# Fitting a nanobody to the ribonuclease VapC

A protein surface that mixes oily and charged side chains poses a chemical problem. Covering its nonpolar groups is usually favorable, but covering a charged group strips away water that is costly to lose. The site considered here, on the ribonuclease VapC from Gammaproteobacteria, is such a surface: it is largely helical, with leucines and a phenylalanine lying among glutamates.

Target sequence: MGRSEVGLPRFFVDSSVILNLMSADASRAGSAEALIARRPVISVQVLNEVAHVCRDELRMTWSEVGQFLDEVKALCDVVPMTMEAHDLARRIADWHGLSFCDASVAATATIEGCRSLYTEGVHGLILEESLTFRDPFA

Starting nanobody (VHH): QVQLVESGGGLVRPGGSLRLSCAASGSTSTFFLMGWYRQAPGKQRELVARIAGESFTIYADSVKGRFTISRDNAKNAVYLQMNSLKPEDTAVYYCNAGPGFDVAGSYWGQGTQVTVSS

All structures and effects described here are computational predictions judged at the interface, and none is a measurement. Residues are numbered sequentially along each chain, without an antibody numbering scheme.

Substitutions are always in the nanobody, mostly in its binding loops, CDR1 to CDR3. Each mutant is compared with the parent, the best design up to that point. The first parent is the starting nanobody, which cannot be placed reliably on VapC.

## G53N/F56L/P99V/F101L

Predicted affinity is lower for G53N/F56L/P99V/F101L. CDR2 and CDR3 each trade an aromatic ring for leucine, while a flexible glycine and a rigid proline are also replaced. Neither parent nor mutant has a dependable binding mode, so no contact explains the loss, and the parent stays.

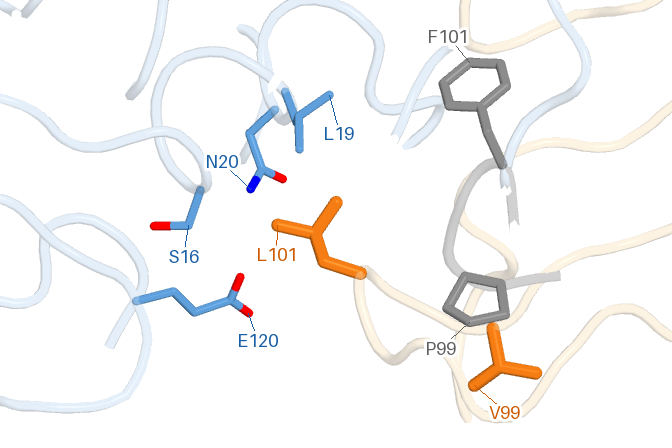
F101L and P99V near target S16, L19, N20 and E120, with the old binder laid onto the new pose; old side chains are gray, new ones orange and target residues blue. These views use one predicted model apiece and draw its polar contacts as dashes; the text goes by what most predictions agree on, which may be fewer bonds.

## F32V

F32V is predicted to impair binding. It shrinks a CDR1 aromatic ring to a short, branched side chain with less surface to offer. That may matter, but the placement remains too uncertain to identify a lost contact.

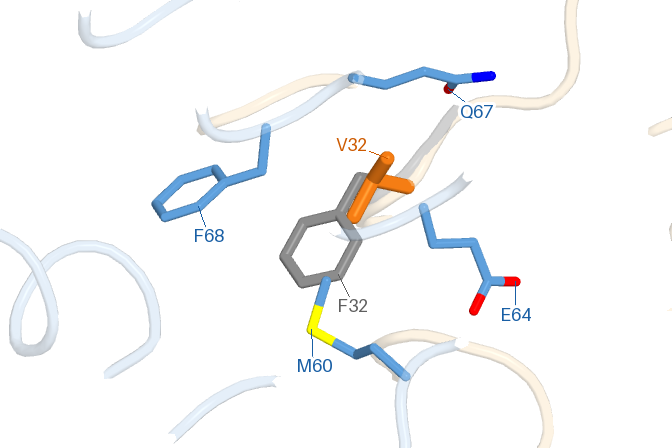
F32V with target M60, E64, Q67 and F68, the old binder superimposed on the new pose.

## G100I

With G100I in CDR3, predicted binding is reduced. Glycine can adopt backbone angles that isoleucine cannot, so the loop may lose a useful shape. There is no trustworthy complex against which to check this idea.

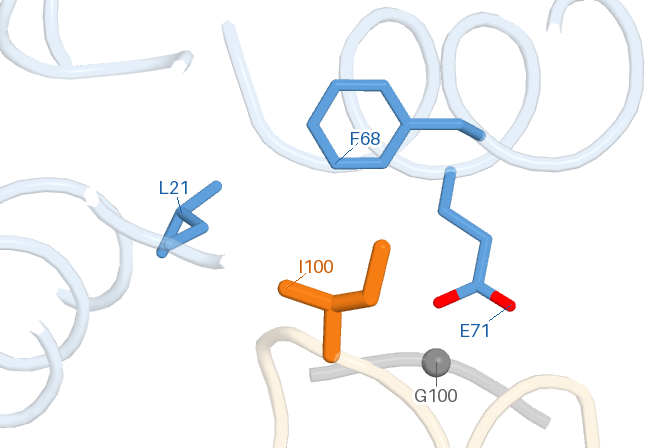
G100I beside target L21, F68 and E71.

## R50S

R50S gives a predicted loss. It replaces a long, positively charged CDR2 side chain with a small neutral one. A site bearing glutamates might favor the charge, although neither model establishes a partner for it.

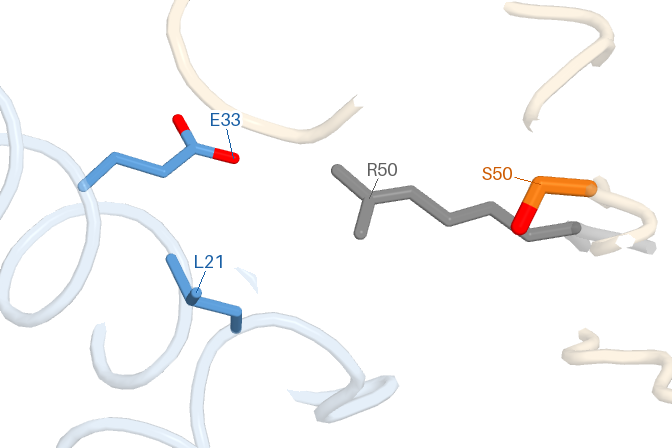
R50S with target L21 and E33.

## R50S/S55T/P99A/G100H

The combination R50S/S55T/P99A/G100H is predicted to be damaging. Alongside the arginine replacement, it adds a methyl group in CDR2 and changes the proline-glycine pair of CDR3. R50S is unfavorable alone, but with the binding mode unresolved, the contributions of the others are unknown.

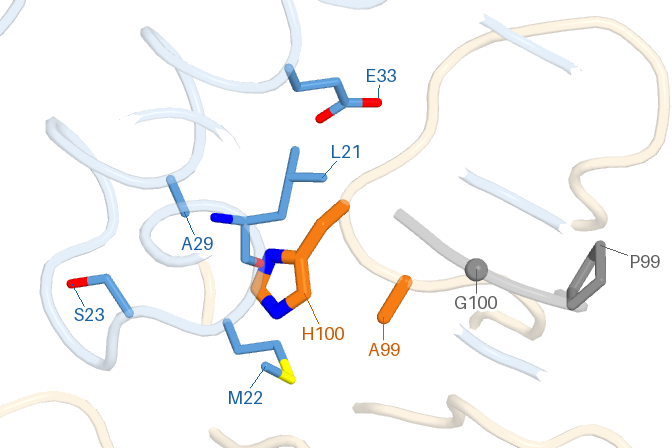
G100H and P99A near target L21, M22, S23, A29 and E33, with the old binder overlaid on the new pose.

## F32R/R50L/P99Q/V103P

For F32R/R50L/P99Q/V103P, predicted affinity falls. In effect, a positive charge moves from CDR2 to CDR1, and a proline moves further along CDR3. No reliable docking emerges, and the loss cannot be assigned to any one substitution.

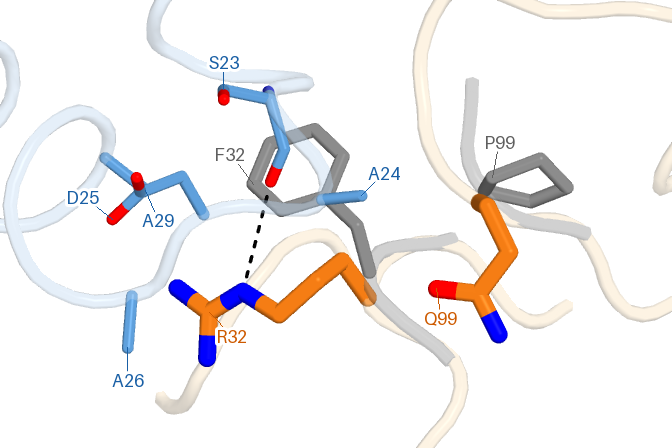
F32R and P99Q near target S23, A24, D25, A26 and A29, the old binder superimposed on the new pose.

## S55G

S55G reduces predicted binding. Removing this CDR2 side chain takes away a hydroxyl and makes the backbone more flexible. Either could be a cost, and the uncertain models do not distinguish between them.

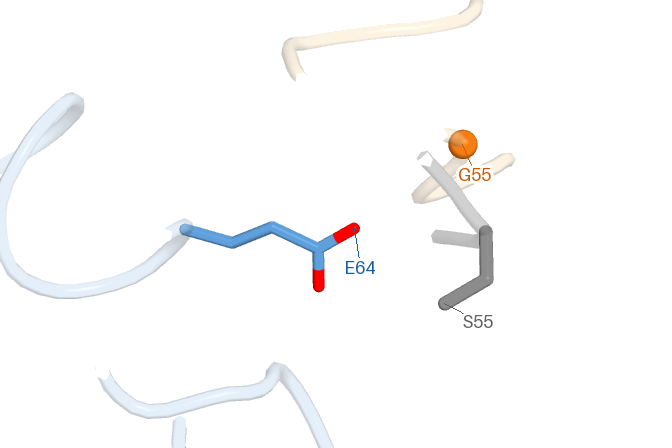
S55G beside target E64.

## E54S

E54S is predicted to weaken binding. Removing a negative charge from CDR2 might seem a good match for a site with glutamates of its own, but charge helps or hurts according to where it sits. Here its position against the target is undetermined, leaving the result unexplained.

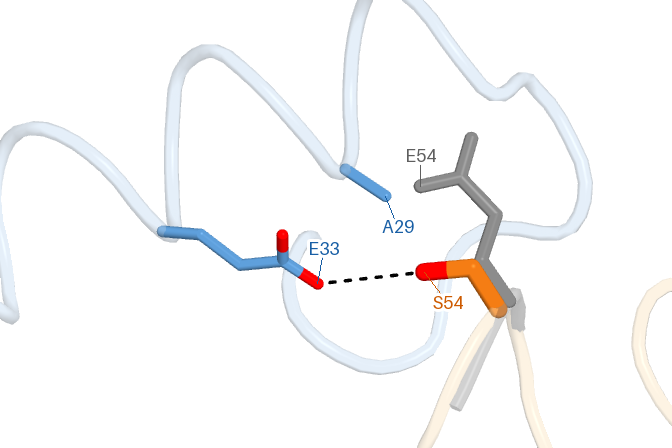
E54S with target A29 and E33, the old binder laid onto the new pose.

## R50H

Predicted affinity drops with R50H. Histidine is shorter than arginine and mostly uncharged at neutral pH. Like serine, it fails to stand in for the CDR2 arginine, which suggests that reach or charge matters, though no dependable contact confirms it.

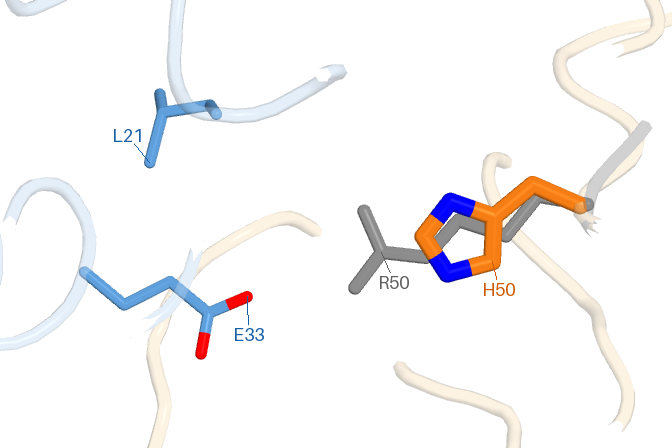
R50H with target L21 and E33.

## I58L

I58L brings a predicted loss. This CDR2 substitution preserves size and hydrophobicity and only moves the branch point of the side chain. The nanobody still has no settled orientation, so the structures offer no reason for the difference.

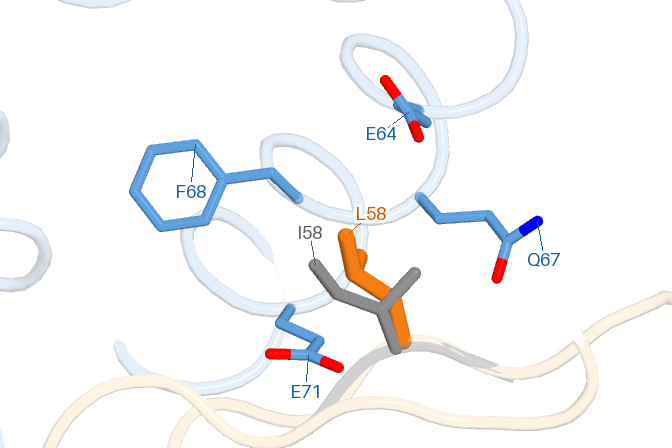
I58L near target E64, Q67, F68 and E71, with the old binder overlaid on the new pose.

## S55D/Y59L/P99T/F101G

S55D/Y59L/P99T/F101G is predicted to impair binding. CDR2 gains a negative charge and loses an aromatic ring, while CDR3 gives up both a ring and its proline. These effects cannot be separated, and the placement remains doubtful.

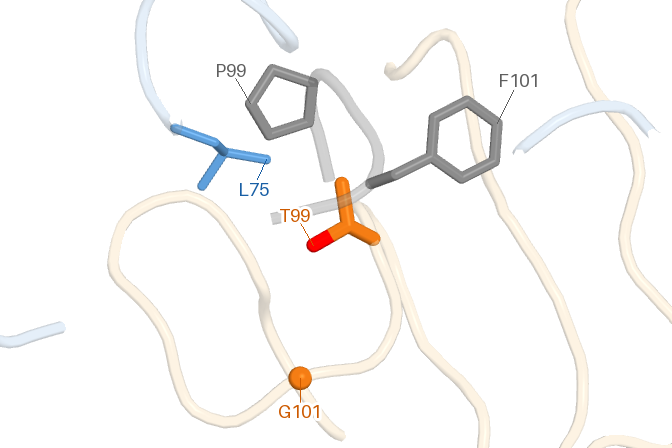
F101G and P99T near target L75, the old binder superimposed on the new pose.

## E54Y

With E54Y, predicted binding is reduced. A large aromatic residue thus fails to improve on the CDR2 glutamate, just as a small polar one does. The modelled complex is again too uncertain to say why, and the starting nanobody remains the parent.

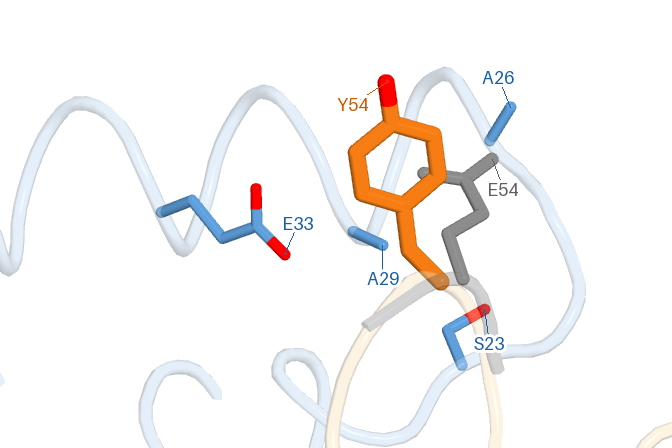
E54Y near target S23, A26, A29 and E33, with the old binder laid onto the new pose.

## F32Y

F32Y is predicted to improve binding. The nanobody now adopts a credible pose, in which Y32 of CDR1 rests against target Q67 and E71.

Tyrosine keeps the ring of phenylalanine and adds a hydroxyl. That plausibly suits this polar stretch of helix: the ring can lie along the carbon portions of glutamine and glutamate, while the hydroxyl is compatible with polar groups or water. The predicted loss with valine at this position is consistent with a useful role for the ring. The F32Y mutant becomes the parent.

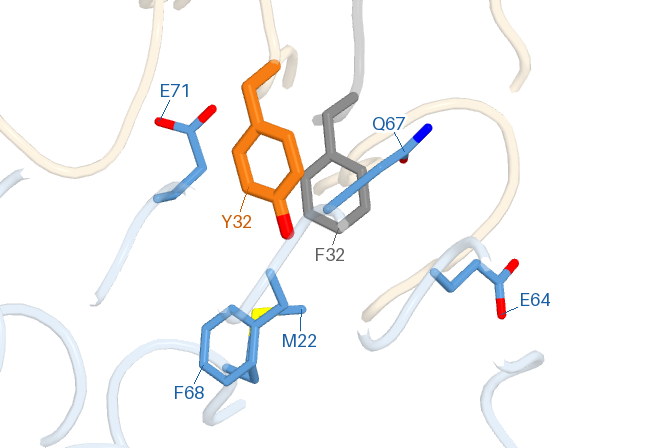
F32Y with target M22, E64, Q67, F68 and E71.

## D102L

Predicted affinity is higher with D102L. In the parent, D102 of CDR3 only grazes target L75. The leucine nestles against target L21, E33 and L75. A likely reason for the gain is that a nonpolar side chain can cover the target leucines, whereas aspartate is costly to bury and brings a like charge toward E33.

The interface also rearranges elsewhere. The backbones of nanobody E54 and S55 form hydrogen bonds to target E64, and the backbone of nanobody F101 forms one to target E71. In exchange, nanobody Y32 loses its packing with target E71, F56 loses its packing with target E64, and R50 gives up a salt bridge to target E33. One substitution can therefore affect all three loops, and a favorable change can cost a salt bridge. D102L joins F32Y in the parent.

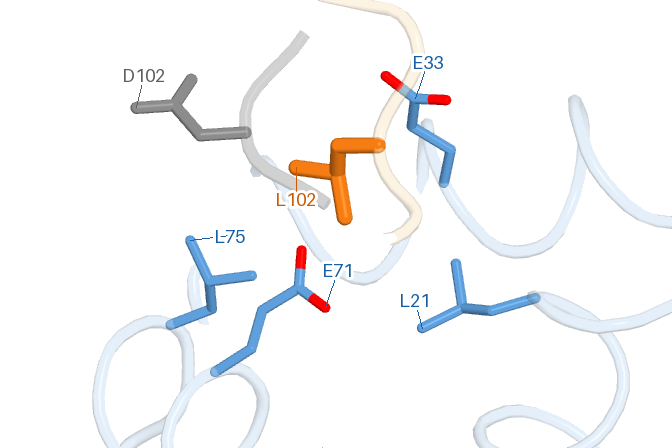
D102L with target L21, E33, E71 and L75, the old binder overlaid on the new pose.

## Y32M/E54L/L102V/V103F

Y32M/E54L/L102V/V103F produces a large predicted loss. In the parent, all four positions engage VapC. Y32 lies against target Q67 and hydrogen bonds to the backbone of target E64. L102 covers target L21, E33 and L75, while the backbones of E54 and V103 bond to target E64 and E33, respectively.

The mutant can no longer be placed with confidence. Methionine lacks tyrosine's ring and hydroxyl, valine has less reach than leucine, and the other substitutions may disturb the loop shapes that position the backbone. Any of these could contribute, and none is tested alone in this parent, which is retained.

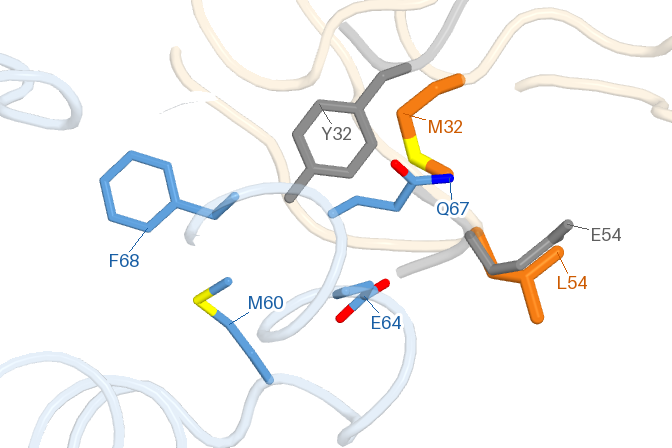
Y32M and E54L near target M60, E64, Q67 and F68.

## A104I

Predicted affinity is much lower for A104I. The backbone of A104 in CDR3 hydrogen bonds to target E33, whereas I104 makes only glancing contact with it. The neighbors suffer too: nanobody L102 no longer lies against E33, and V103 loses its backbone hydrogen bond to that glutamate. Nanobody F101 picks up contact with target E64, evidently too little to compensate.

The bulky, branched side chain probably keeps this part of the loop from settling around E33. Even a residue that interacts through its backbone can be sensitive to side-chain size. The parent keeps its alanine.

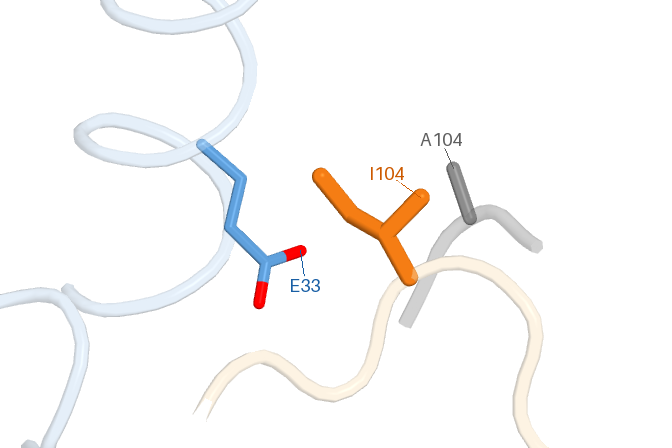
A104I beside target E33.

## F101H

F101H is predicted to be severely damaging. In the parent, F101 of CDR3 sits against target L21, M22 and F68, with its backbone hydrogen bonded to target E71. With histidine, the model no longer settles on a reliable binding mode.

Histidine retains a flat ring, but a smaller and more polar one. The likely problem is that its nitrogens need hydrogen-bond partners, which these nonpolar target side chains supply poorly. The comparison suggests that this patch calls for hydrophobicity as well as ring shape, and F101 stays.

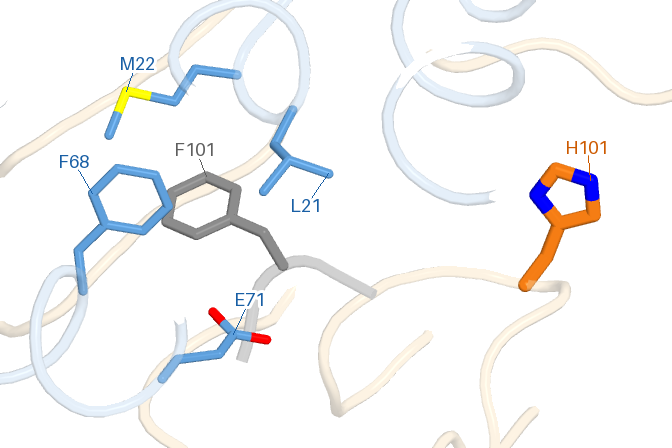
F101H with target L21, M22, F68 and E71, the mutant laid onto the earlier design's pose.

## A52W/Y59P/V103S/G105D

A52W/Y59P/V103S/G105D is predicted to be advantageous. In CDR2, A52 only brushes target E64, while the much larger W52 reaches target F68, pairing aromatic side chains. In CDR3, S103 keeps the backbone hydrogen bond that valine makes to target E33 and adds another through its hydroxyl, a natural partner for a carboxylate.

The other substitutions show little direct effect. Position 59 in CDR2 has marginal contact with target A24 as either tyrosine or proline. Position 105 in CDR3 has no persistent target contact as either glycine or aspartate.

Nanobody F101 also shifts, leaving target M22 and gaining target I36, V72 and L75. Nanobody L102 loses contact with target L21, and A104 loses its backbone hydrogen bond to target E33. The tryptophan, the serine and the broader burial of F101 are all plausible sources of the gain, but no substitution is isolated, so the credit belongs to the set. All four are kept.

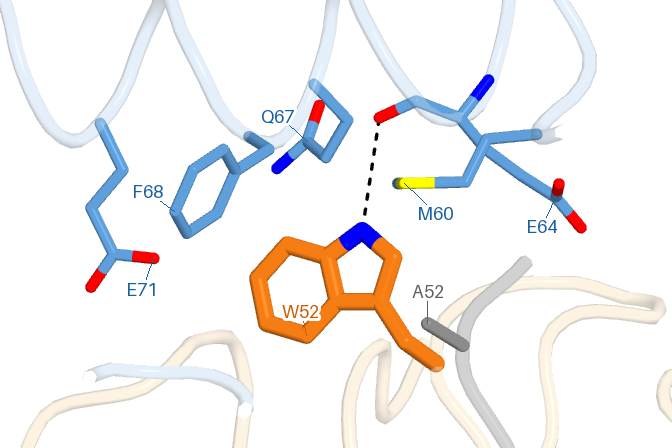
A52W with target M60, E64, Q67, F68 and E71.

## The resulting design

The best design overall is F32Y/A52W/Y59P/D102L/V103S/G105D. Its predicted binding is far better than that of the starting nanobody, and its interface is modelled with confidence.

Final sequence: QVQLVESGGGLVRPGGSLRLSCAASGSTSTFYLMGWYRQAPGKQRELVARIWGESFTIPADSVKGRFTISRDNAKNAVYLQMNSLKPEDTAVYYCNAGPGFLSADSYWGQGTQVTVSS

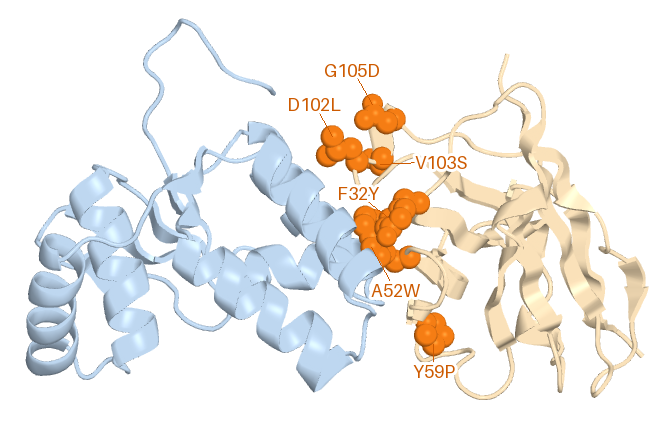
The whole final complex, with VapC in pale blue, the nanobody in pale orange and side chains that differ from the start as orange spheres.

## What VapC wants from a binder

The predictions favor a hydrophobic core supplied by CDR3. Nanobody F101 lies against target L21, I36, F68, E71, V72 and L75, and appears to need a large nonpolar ring. Beside it, position 102 favors leucine over aspartate against target E33 and L75.

Around this core, tyrosine at nanobody position 32 suits target Q67, and W52 meets target F68. Nanobody F56 covers target L58 and M60, I58 touches target M22 and A24, and framework L47 also rests against A24. Large or nonpolar side chains fit these places in the model, although the separate contributions of W52, F56, I58 and L47 in this pose are untested.

The target's glutamates are met by hydrogen bonds, largely from the nanobody backbone. E54, S55 and F56 bond this way to target E64, F101 to target E71, and S103 to target E33. Small hydroxyl side chains at positions 55 and 103 add further bonds to E64 and E33, respectively.

The predictions argue against a polar ring at position 101, a negative charge at 102 and a bulky, branched residue at 104. They favor covering the target's nonpolar side chains while leaving the loops room to bring hydrogen-bond donors to its glutamates.